# Mutating a minibinder against the acetate operon repressor

The starting design is a 64-residue minibinder that lays its first helix and its third strand against the acetate operon repressor from Hyphomicrobiales. All structures and binding effects described here come from modeling and have not been tested by experiment.

Target sequence: MSTVDHRKRGRPRNFNPAKAGSIQALDRGLALLRLISEADGLTLTDLAQRSGLAPSTVHRLLFTLEAHRFAMHDEERGLWLIGVDAFKTGMTFLRNRRLAGMGREVMRQLMEQTGETINLGIEDNGEVVFISQIESHNTLRAFRPASARAA

Starting binder: MTKRERIRALVARLAEKLAEELGEPIEVVEYINEDGNLVYSFIDEDGKEQGTLEVEFSDPEARQ

Predicted complex (target, then binder):
Amino acid sequence: MSTVDHRKRGRPRNFNPAKAGSIQALDRGLALLRLISEADGLTLTDLAQRSGLAPSTVHRLLFTLEAHRFAMHDEERGLWLIGVDAFKTGMTFLRNRRLAGMGREVMRQLMEQTGETINLGIEDNGEVVFISQIESHNTLRAFRPASARAA
Amino acid sequence: MTKRERIRALVARLAEKLAEELGEPIEVVEYINEDGNLVYSFIDEDGKEQGTLEVEFSDPEARQ
């Protein structure tokens, strides 16, 4: 007797809120881009192994990324690398967050008026990412028990 | 002016620039972090931290 238990309140096996509305090809392409960025370049075989995707699938994704200059291929070394348009796109993050540019003059004045090292940071996932620093005139204090900064 | 008052005046200028850039008010929160450094956090009206300024004191006694 083949009884399918369709009356049981099934867990949403293929409906994960983190996956709702996602586009698989985009997810995979971004995952490859992340893998490339975390290494100093990777071969097609490396990318297939690390992503768990078939080499033909990886190659098609890389072809698209390369066509948009988000990835590039160093044919002599056989490595896939971050492309110039990924860099240019990411740089607009800083342009749209003008804090570093706005803050530079204030930080300089703070250092000159106080004699202290001034750090500027942004918050990212519960961490402070320091995006600018103006060091004090007293560099000898940096080698003693004066406060250390995150680099 | 005290050192703290000078620092606050300059920080307020940055907060004003940031508020103008974002088109919304910026709240400044002053605190001392676990390293003993003076921190100014810039908070937007949604409670999101837009940035921090940290003053690293070379002499612990200068924190006042």

Along the binder's helix, I7, L10, L14 and L18 cover a largely nonpolar stretch of the target that includes L99, M102, V106 and L110. Salt bridges flank them, joining binder K3 to target E116 and binder E21 to target R98. On the strand, binder T52, E54 and E56 form backbone hydrogen bonds with target G121, N119 and T117, respectively, while binder L53 nestles among target L110, I118 and L120.

Each mutant is compared with its parent, the best design up to that point. Mutations always refer to the binder.

## L14→I, E21→Q and E56→D

What happens when two helix residues and a strand residue are exchanged for close relatives?

Predicted affinity decreases sharply, and the model cannot place the binder reliably. In the parent, L14 lies against target M102, G103 and V106, E21 pairs with target R98, and the E56 side chain hydrogen-bonds to target N119. Isoleucine branches nearer the backbone, glutamine has no charge, and aspartate has a shorter reach. Any of these differences could matter, so even conservative mutations can be costly in combination.

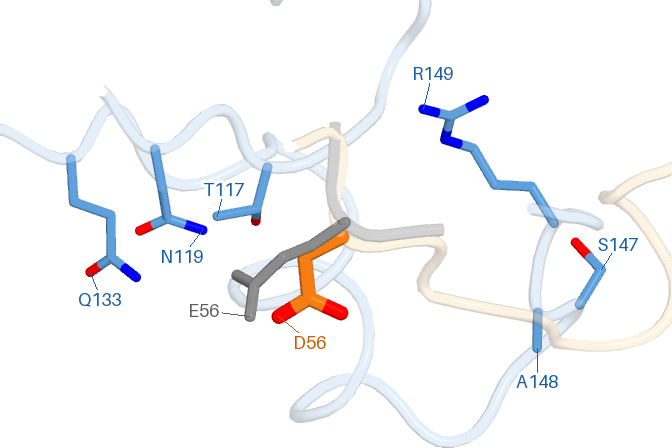
E56→D near target T117, N119 and Q133, with the old side chain in gray, the new one in orange and target residues in blue. Here and below, any dashes link polar atoms that lie close in one sampled model; some don't hold up in repeat predictions, and the text doesn't count them.

## F42→L

How does binding respond to a smaller hydrophobic residue on the second strand?

Predicted affinity is essentially unchanged, and the starting design remains the parent. Neither phenylalanine nor leucine makes lasting contact with the target here, which probably explains the indifference.

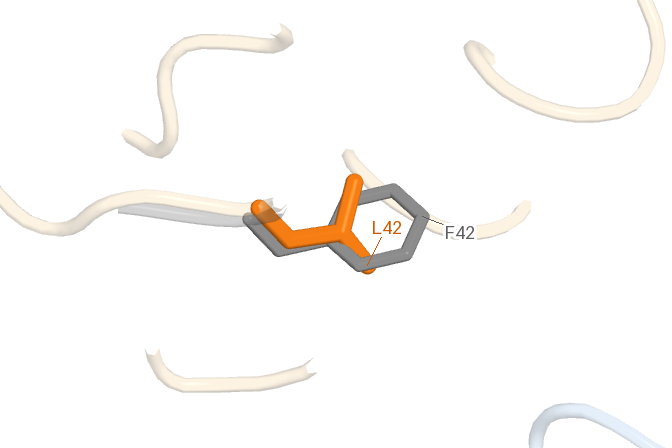
F42→L, with no target residue near enough to be drawn.

## R6→L, L18→V and E54→K

What follows from two aliphatic substitutions in the helix and a charge reversal on the third strand?

Predicted affinity decreases, so the mutant is set aside. L6 rests against target Q113, which arginine only grazed, but the shorter V18 loosens the contact with target L99. K54 keeps its backbone bond to target N119 and lies along target F130, while losing glutamate's side-chain hydrogen bond to N119. The losses plausibly outweigh the gains, though their separate costs are unknown.

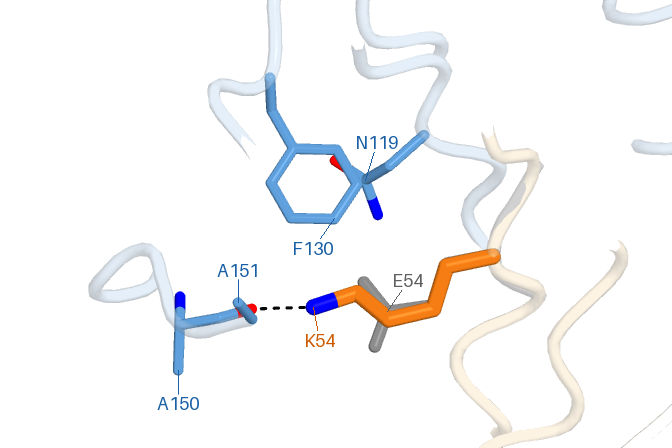
E54→K beside target N119 and F130.

## L14→N, L18→P and L53→Y

What is the effect of replacing three interface leucines at once?

The decrease in predicted affinity is large, and no dependable binding arrangement emerges. Each mutation carries a chemical risk. Asparagine brings a polar amide to the patch around target M102 and V106, proline interrupts helical hydrogen bonding near target L99, and tyrosine puts a bulky ring where leucine fitted among target L110, I118 and L120. The parent stays.

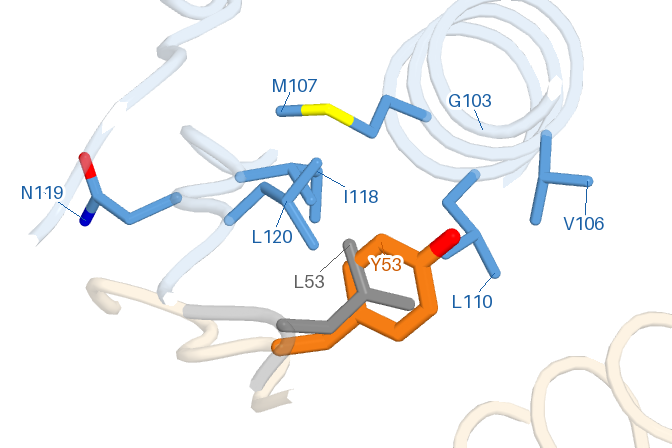
L53→Y amid target M107, L110, I118 and L120.

## D59→H

Does it matter whether this residue, in the loop after the third strand, is aspartate or histidine?

Predicted affinity holds about level, and the mutation is not kept. Aspartate only brushes target R141, and histidine finds no regular partner. Opposite charges near one another apparently contribute little when they meet so loosely.

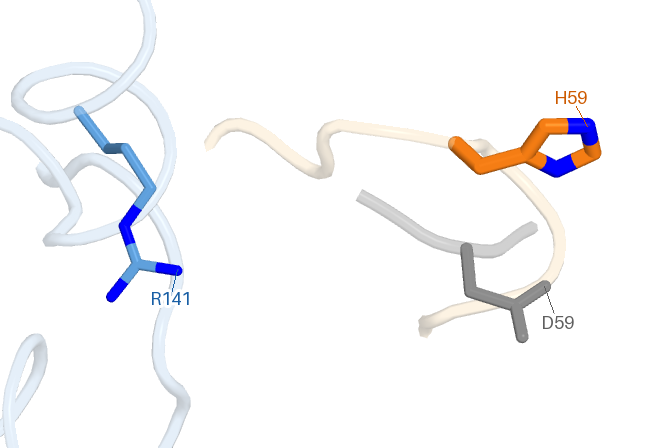
D59→H near target R141.

## L18→K, E49→L and E56→K

How does the binder fare with two new lysines and a leucine in the loop before the third strand?

Predicted affinity decreases steeply, leaving the binder's position uncertain and the parent in place. K18 puts a charge where leucine met target L99, close to the positive target R98. L49 replaces a glutamate that lay against target E123, and K56 removes the carboxylate that accepted a hydrogen bond from target N119. The lysines are reasonable suspects, but neither is tested alone.

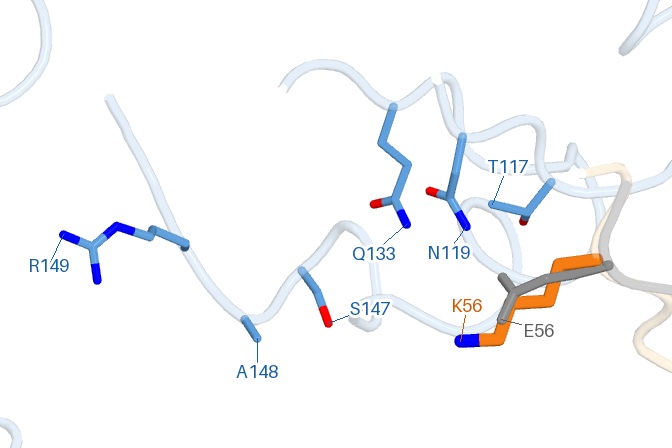
E56→K near target T117, N119 and Q133.

## E21→Q, E49→Y and L53→H

What comes of neutralizing E21 while placing rings at positions 49 and 53?

Again predicted affinity decreases greatly, with no trustworthy model of the complex, and the mutant is dropped. Glutamine cannot reproduce the salt bridge to target R98, tyrosine adds bulk beside target E123, and histidine brings a polar ring into a hydrophobic pocket. Their individual effects cannot be separated.

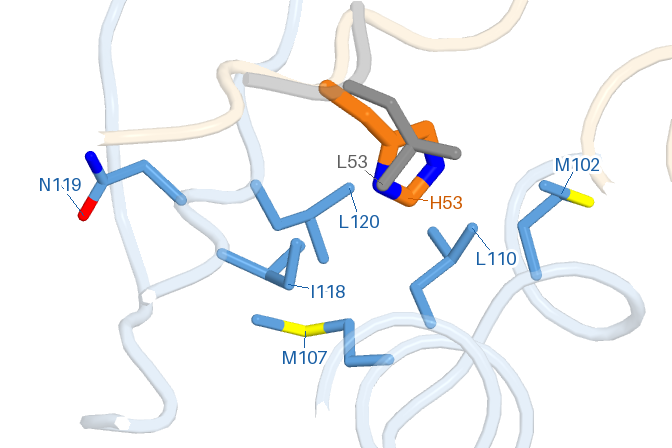
L53→H among target M107, L110, I118 and L120.

## L10→I

What does moving the branch point of this helix side chain do?

There is no appreciable change in predicted affinity, so leucine stays. Isoleucine preserves the contacts with target Q109 and L110 and also reaches target V106 and Q113. Touching more residues does not necessarily improve a design.

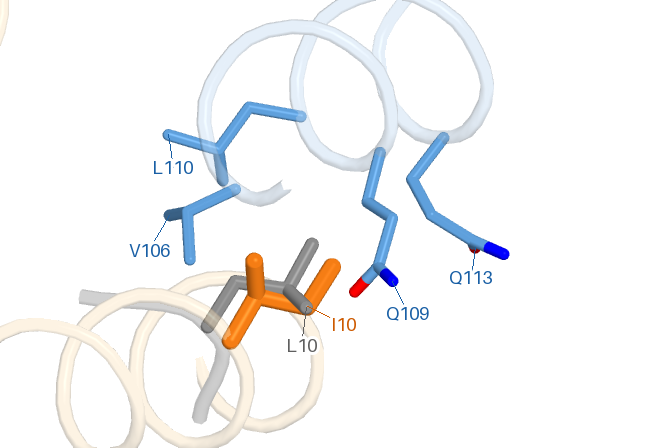
L10→I facing target V106, Q109, L110 and Q113.

## L53→F

How does the pocket beneath the third strand respond to phenylalanine?

This mutation alone causes a large decrease in predicted affinity, and the binder no longer docks convincingly. Phenylalanine is hydrophobic like leucine, so the likely problem is fitting a broad, rigid ring among target L110, I118 and L120. The same problem could have affected the tyrosine and histidine mutants. L53 is retained.

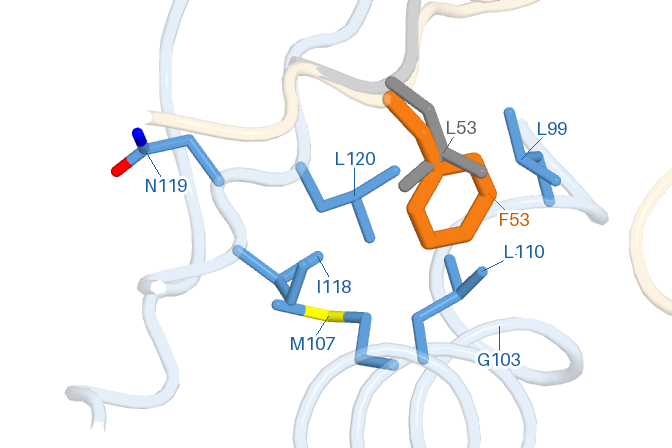
L53→F amid target M107, L110, I118 and L120.

## K48→R

What changes when one basic loop residue replaces another?

Predicted affinity stays much the same, and the parent is kept. Lysine has no consistent target contact, whereas arginine approaches target R95. Their like charges offer no attraction, but any repulsion seems small, perhaps because water screens it.

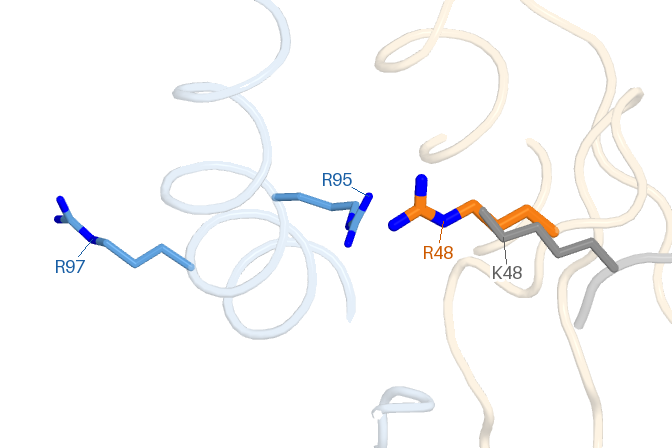
K48→R near target R95 and R97.

## E21→I

What happens when this acidic helix residue becomes hydrophobic?

Predicted affinity decreases, so E21 stays. Isoleucine still touches target M102 but cannot form the salt bridge with target R98. Farther away, binder E54 loses its side-chain hydrogen bond to target N119. Because only position 21 is mutated, the result suggests that its negative charge is useful.

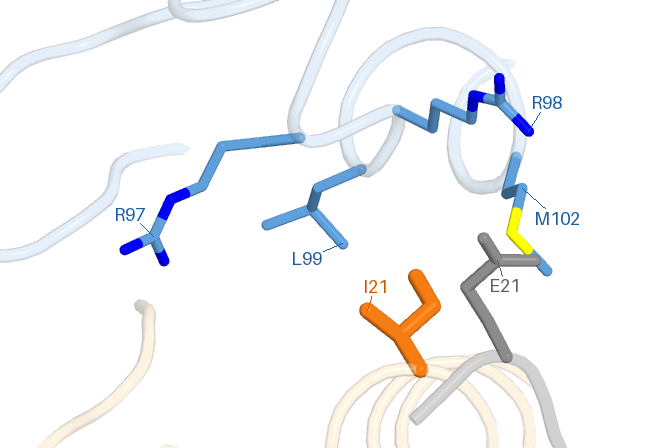
E21→I beside target R98, L99 and M102.

## L10→T

How does a small polar side chain perform at position 10?

Predicted affinity increases, and this mutant becomes the parent. Threonine maintains contact with target Q109 and L110 and adds a hydrogen bond to target Q113, which suits a site bordered by both polar and nonpolar groups. Binder V11 now meets target L110 and binder V55 meets target T114, although binder E21 lies less snugly against target R98. The gain may come from the new bond, the altered packing or both.

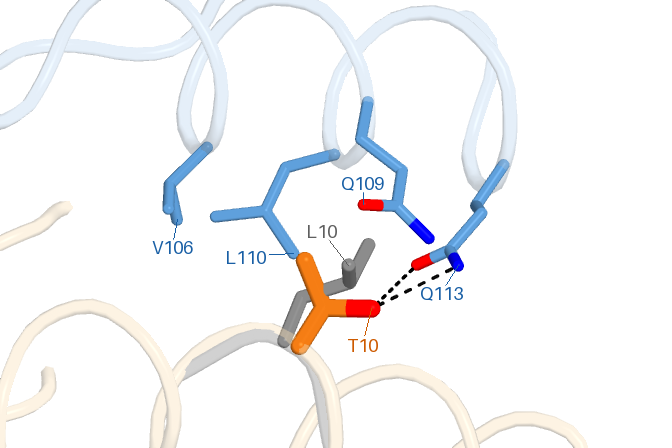
L10→T facing target V106, Q109, L110 and Q113.

## T10→N, Q50→F and T52→K

What results from an amide at position 10 and two larger residues on the third strand?

Predicted affinity decreases relative to the T10 parent, which is retained. F50 settles against target R95 and L99 and forms a backbone bond with target E123, while K52 stretches over target V128 and F130. N10 still hydrogen-bonds to target Q113 but loses touch with target Q109. Binder V11 and R13 also lose contacts, while binder L18 and L22 gain some. The helix may be seated less favorably, but no single mutation can be blamed.

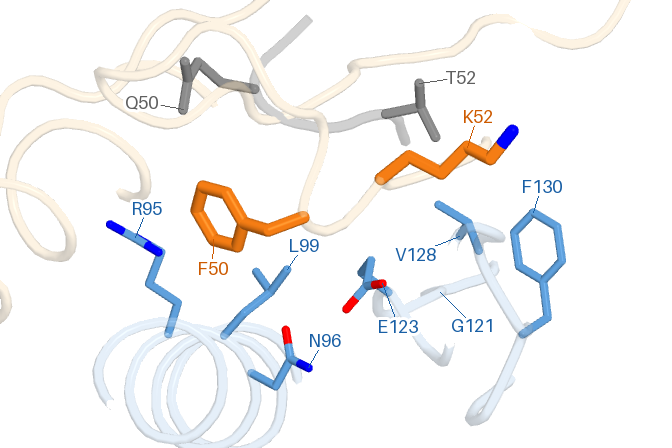
T52→K and Q50→F with target R95, L99, E123, V128 and F130.

## I7→V, L14→V and L53→M

What if two helix side chains shrink and position 53 becomes more flexible?

A large decrease in predicted affinity rules this mutant out. V7 only skims target L110 and T114, and V14 keeps target V106 but loses M102 and G103. M53 touches target V106 and L120, where the parent's leucine touches M107 and L120. Binder T10, V11 and R13 lose contacts too. Hydrophobic character alone seems insufficient when the side chains no longer fill the same space.

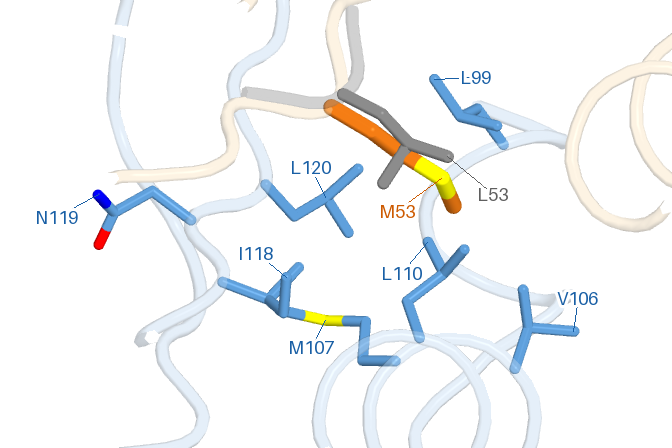
L53→M among target V106, M107, L110 and L120.

## E21→D, T52→I and E54→Q

How do a shorter acid, a hydrophobic strand residue and a neutral amide work together?

Predicted affinity increases, and all three mutations pass into the new parent. D21 preserves the salt bridge to target R98 and the contact with M102. I52 keeps its backbone bond to target G121 and adds nonpolar contact with target V128. Q54 retains its backbone bond to target N119 and its contact with F130, despite losing the side-chain bond to N119. Binder L53 also shifts from target M107 toward L110. The added packing at position 52 is a plausible contributor, though it is not isolated.

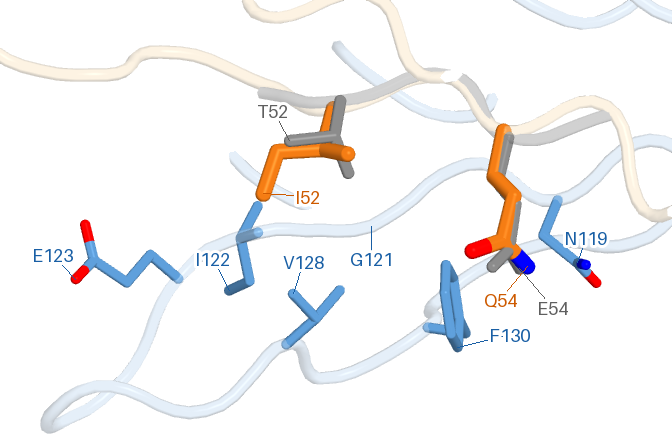
E54→Q and T52→I beside target N119, G121, V128 and F130.

## T10→L, L18→I and E49→N

What happens when leucine returns to position 10 alongside mutations at 18 and 49?

Predicted affinity increases, making this mutant the parent. L10 touches target Q109 and L110 but gives up threonine's hydrogen bond to Q113 and its contact with V106. I18 maintains the contact with target L99. N49 lies closer to target E123 than glutamate did, possibly because like charges no longer repel. Elsewhere, binder K3 gains contact with target T114 and binder L53 with target I118, while binder V11 leaves target L110. Since threonine earlier outperformed leucine as a single mutation, this combined gain does not show that leucine is preferable.

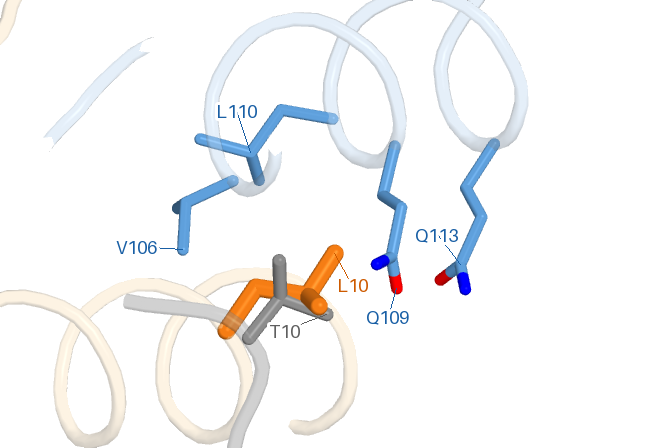
T10→L facing target V106, Q109, L110 and Q113.

## V11→A, Q54→H and E56→P

What is the effect of trimming a helix residue and adding histidine and proline to the third strand?

The mutant's predicted affinity decreases, and it is not carried forward. Position 11 has no persistent target contact before or after, and H54 keeps glutamine's interactions with target N119 and F130. P56 touches target E116 and T117 but loses the backbone bond to T117 and the side-chain bond to N119. Binder S58 loses its backbone bond to target E116 as well. Proline lacks a backbone NH, so disrupted strand pairing is the likeliest explanation.

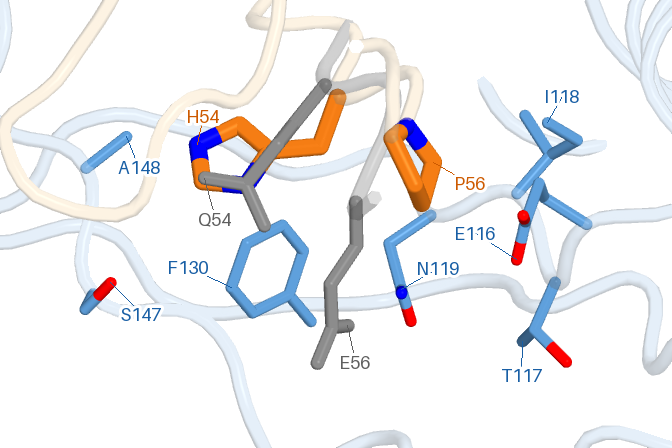
Q54→H and E56→P along target E116, T117, N119 and F130.

## V39→N, Q50→R and S58→A

How does binding respond to mutations on the second strand, the third strand and the following loop?

Predicted affinity barely moves, and the parent stands. Position 39 remains out of regular contact, and R50, like glutamine, only grazes target L99. A58 loses serine's side-chain hydrogen bond to target E116 but keeps the backbone bond, while binder Q54 gains a hydrogen bond to target N119. The serine hydroxyl appears dispensable in this combination.

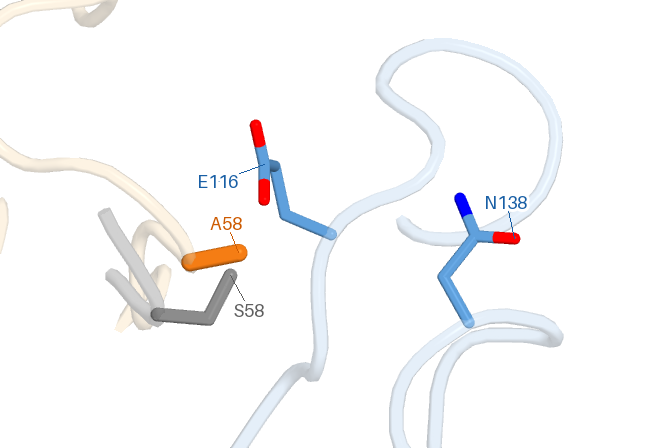
S58→A near target E116 and N138.

## The resulting design

The best design overall is the parent produced by T10→L, L18→I and E49→N. It differs from the start by L18→I, E21→D, E49→N, T52→I and E54→Q. Its interface is modeled with confidence, and its predicted affinity is much higher than that of the starting design.

Final binder: MTKRERIRALVARLAEKIAEDLGEPIEVVEYINEDGNLVYSFIDEDGKNQGILQVEFSDPEARQ

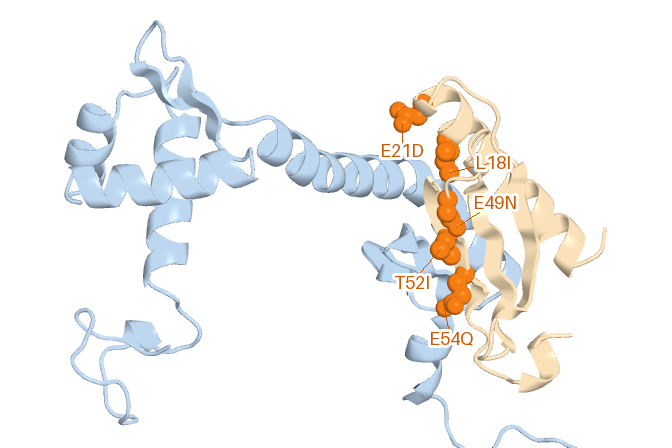
The complete final complex, with the target in pale blue, the binder in pale orange and side chains that differ from the start as orange spheres.

## What this target wants from a binder

The predictions favor a helix with well-fitted aliphatic side chains: I7 against target L110 and T114, L14 against target M102, G103 and V106, and leucine or isoleucine at 18 against target L99. Mutants that shrink these residues or make them polar fare worse, although all carry other mutations too. Position 10 is more tolerant, accepting leucine, isoleucine or threonine. An acid at 21, either glutamate or aspartate, is favored opposite target R98, and K3 supplies a salt bridge to target E116 at the helix's other end.

On the strand, the predictions favor unbroken backbone pairing of binder positions 52, 54 and 56 with target G121, N119 and T117. Leucine is the only residue that succeeds at 53 among those tried. The best combination also has isoleucine at 52 over target V128, glutamine at 54 beside target F130, glutamate at 56 bonding to target N119, and neutral asparagine at 49 next to target E123. The modeled results argue against rings at 53, proline in the paired strand or contact helix, and loss of the negative charge at 21.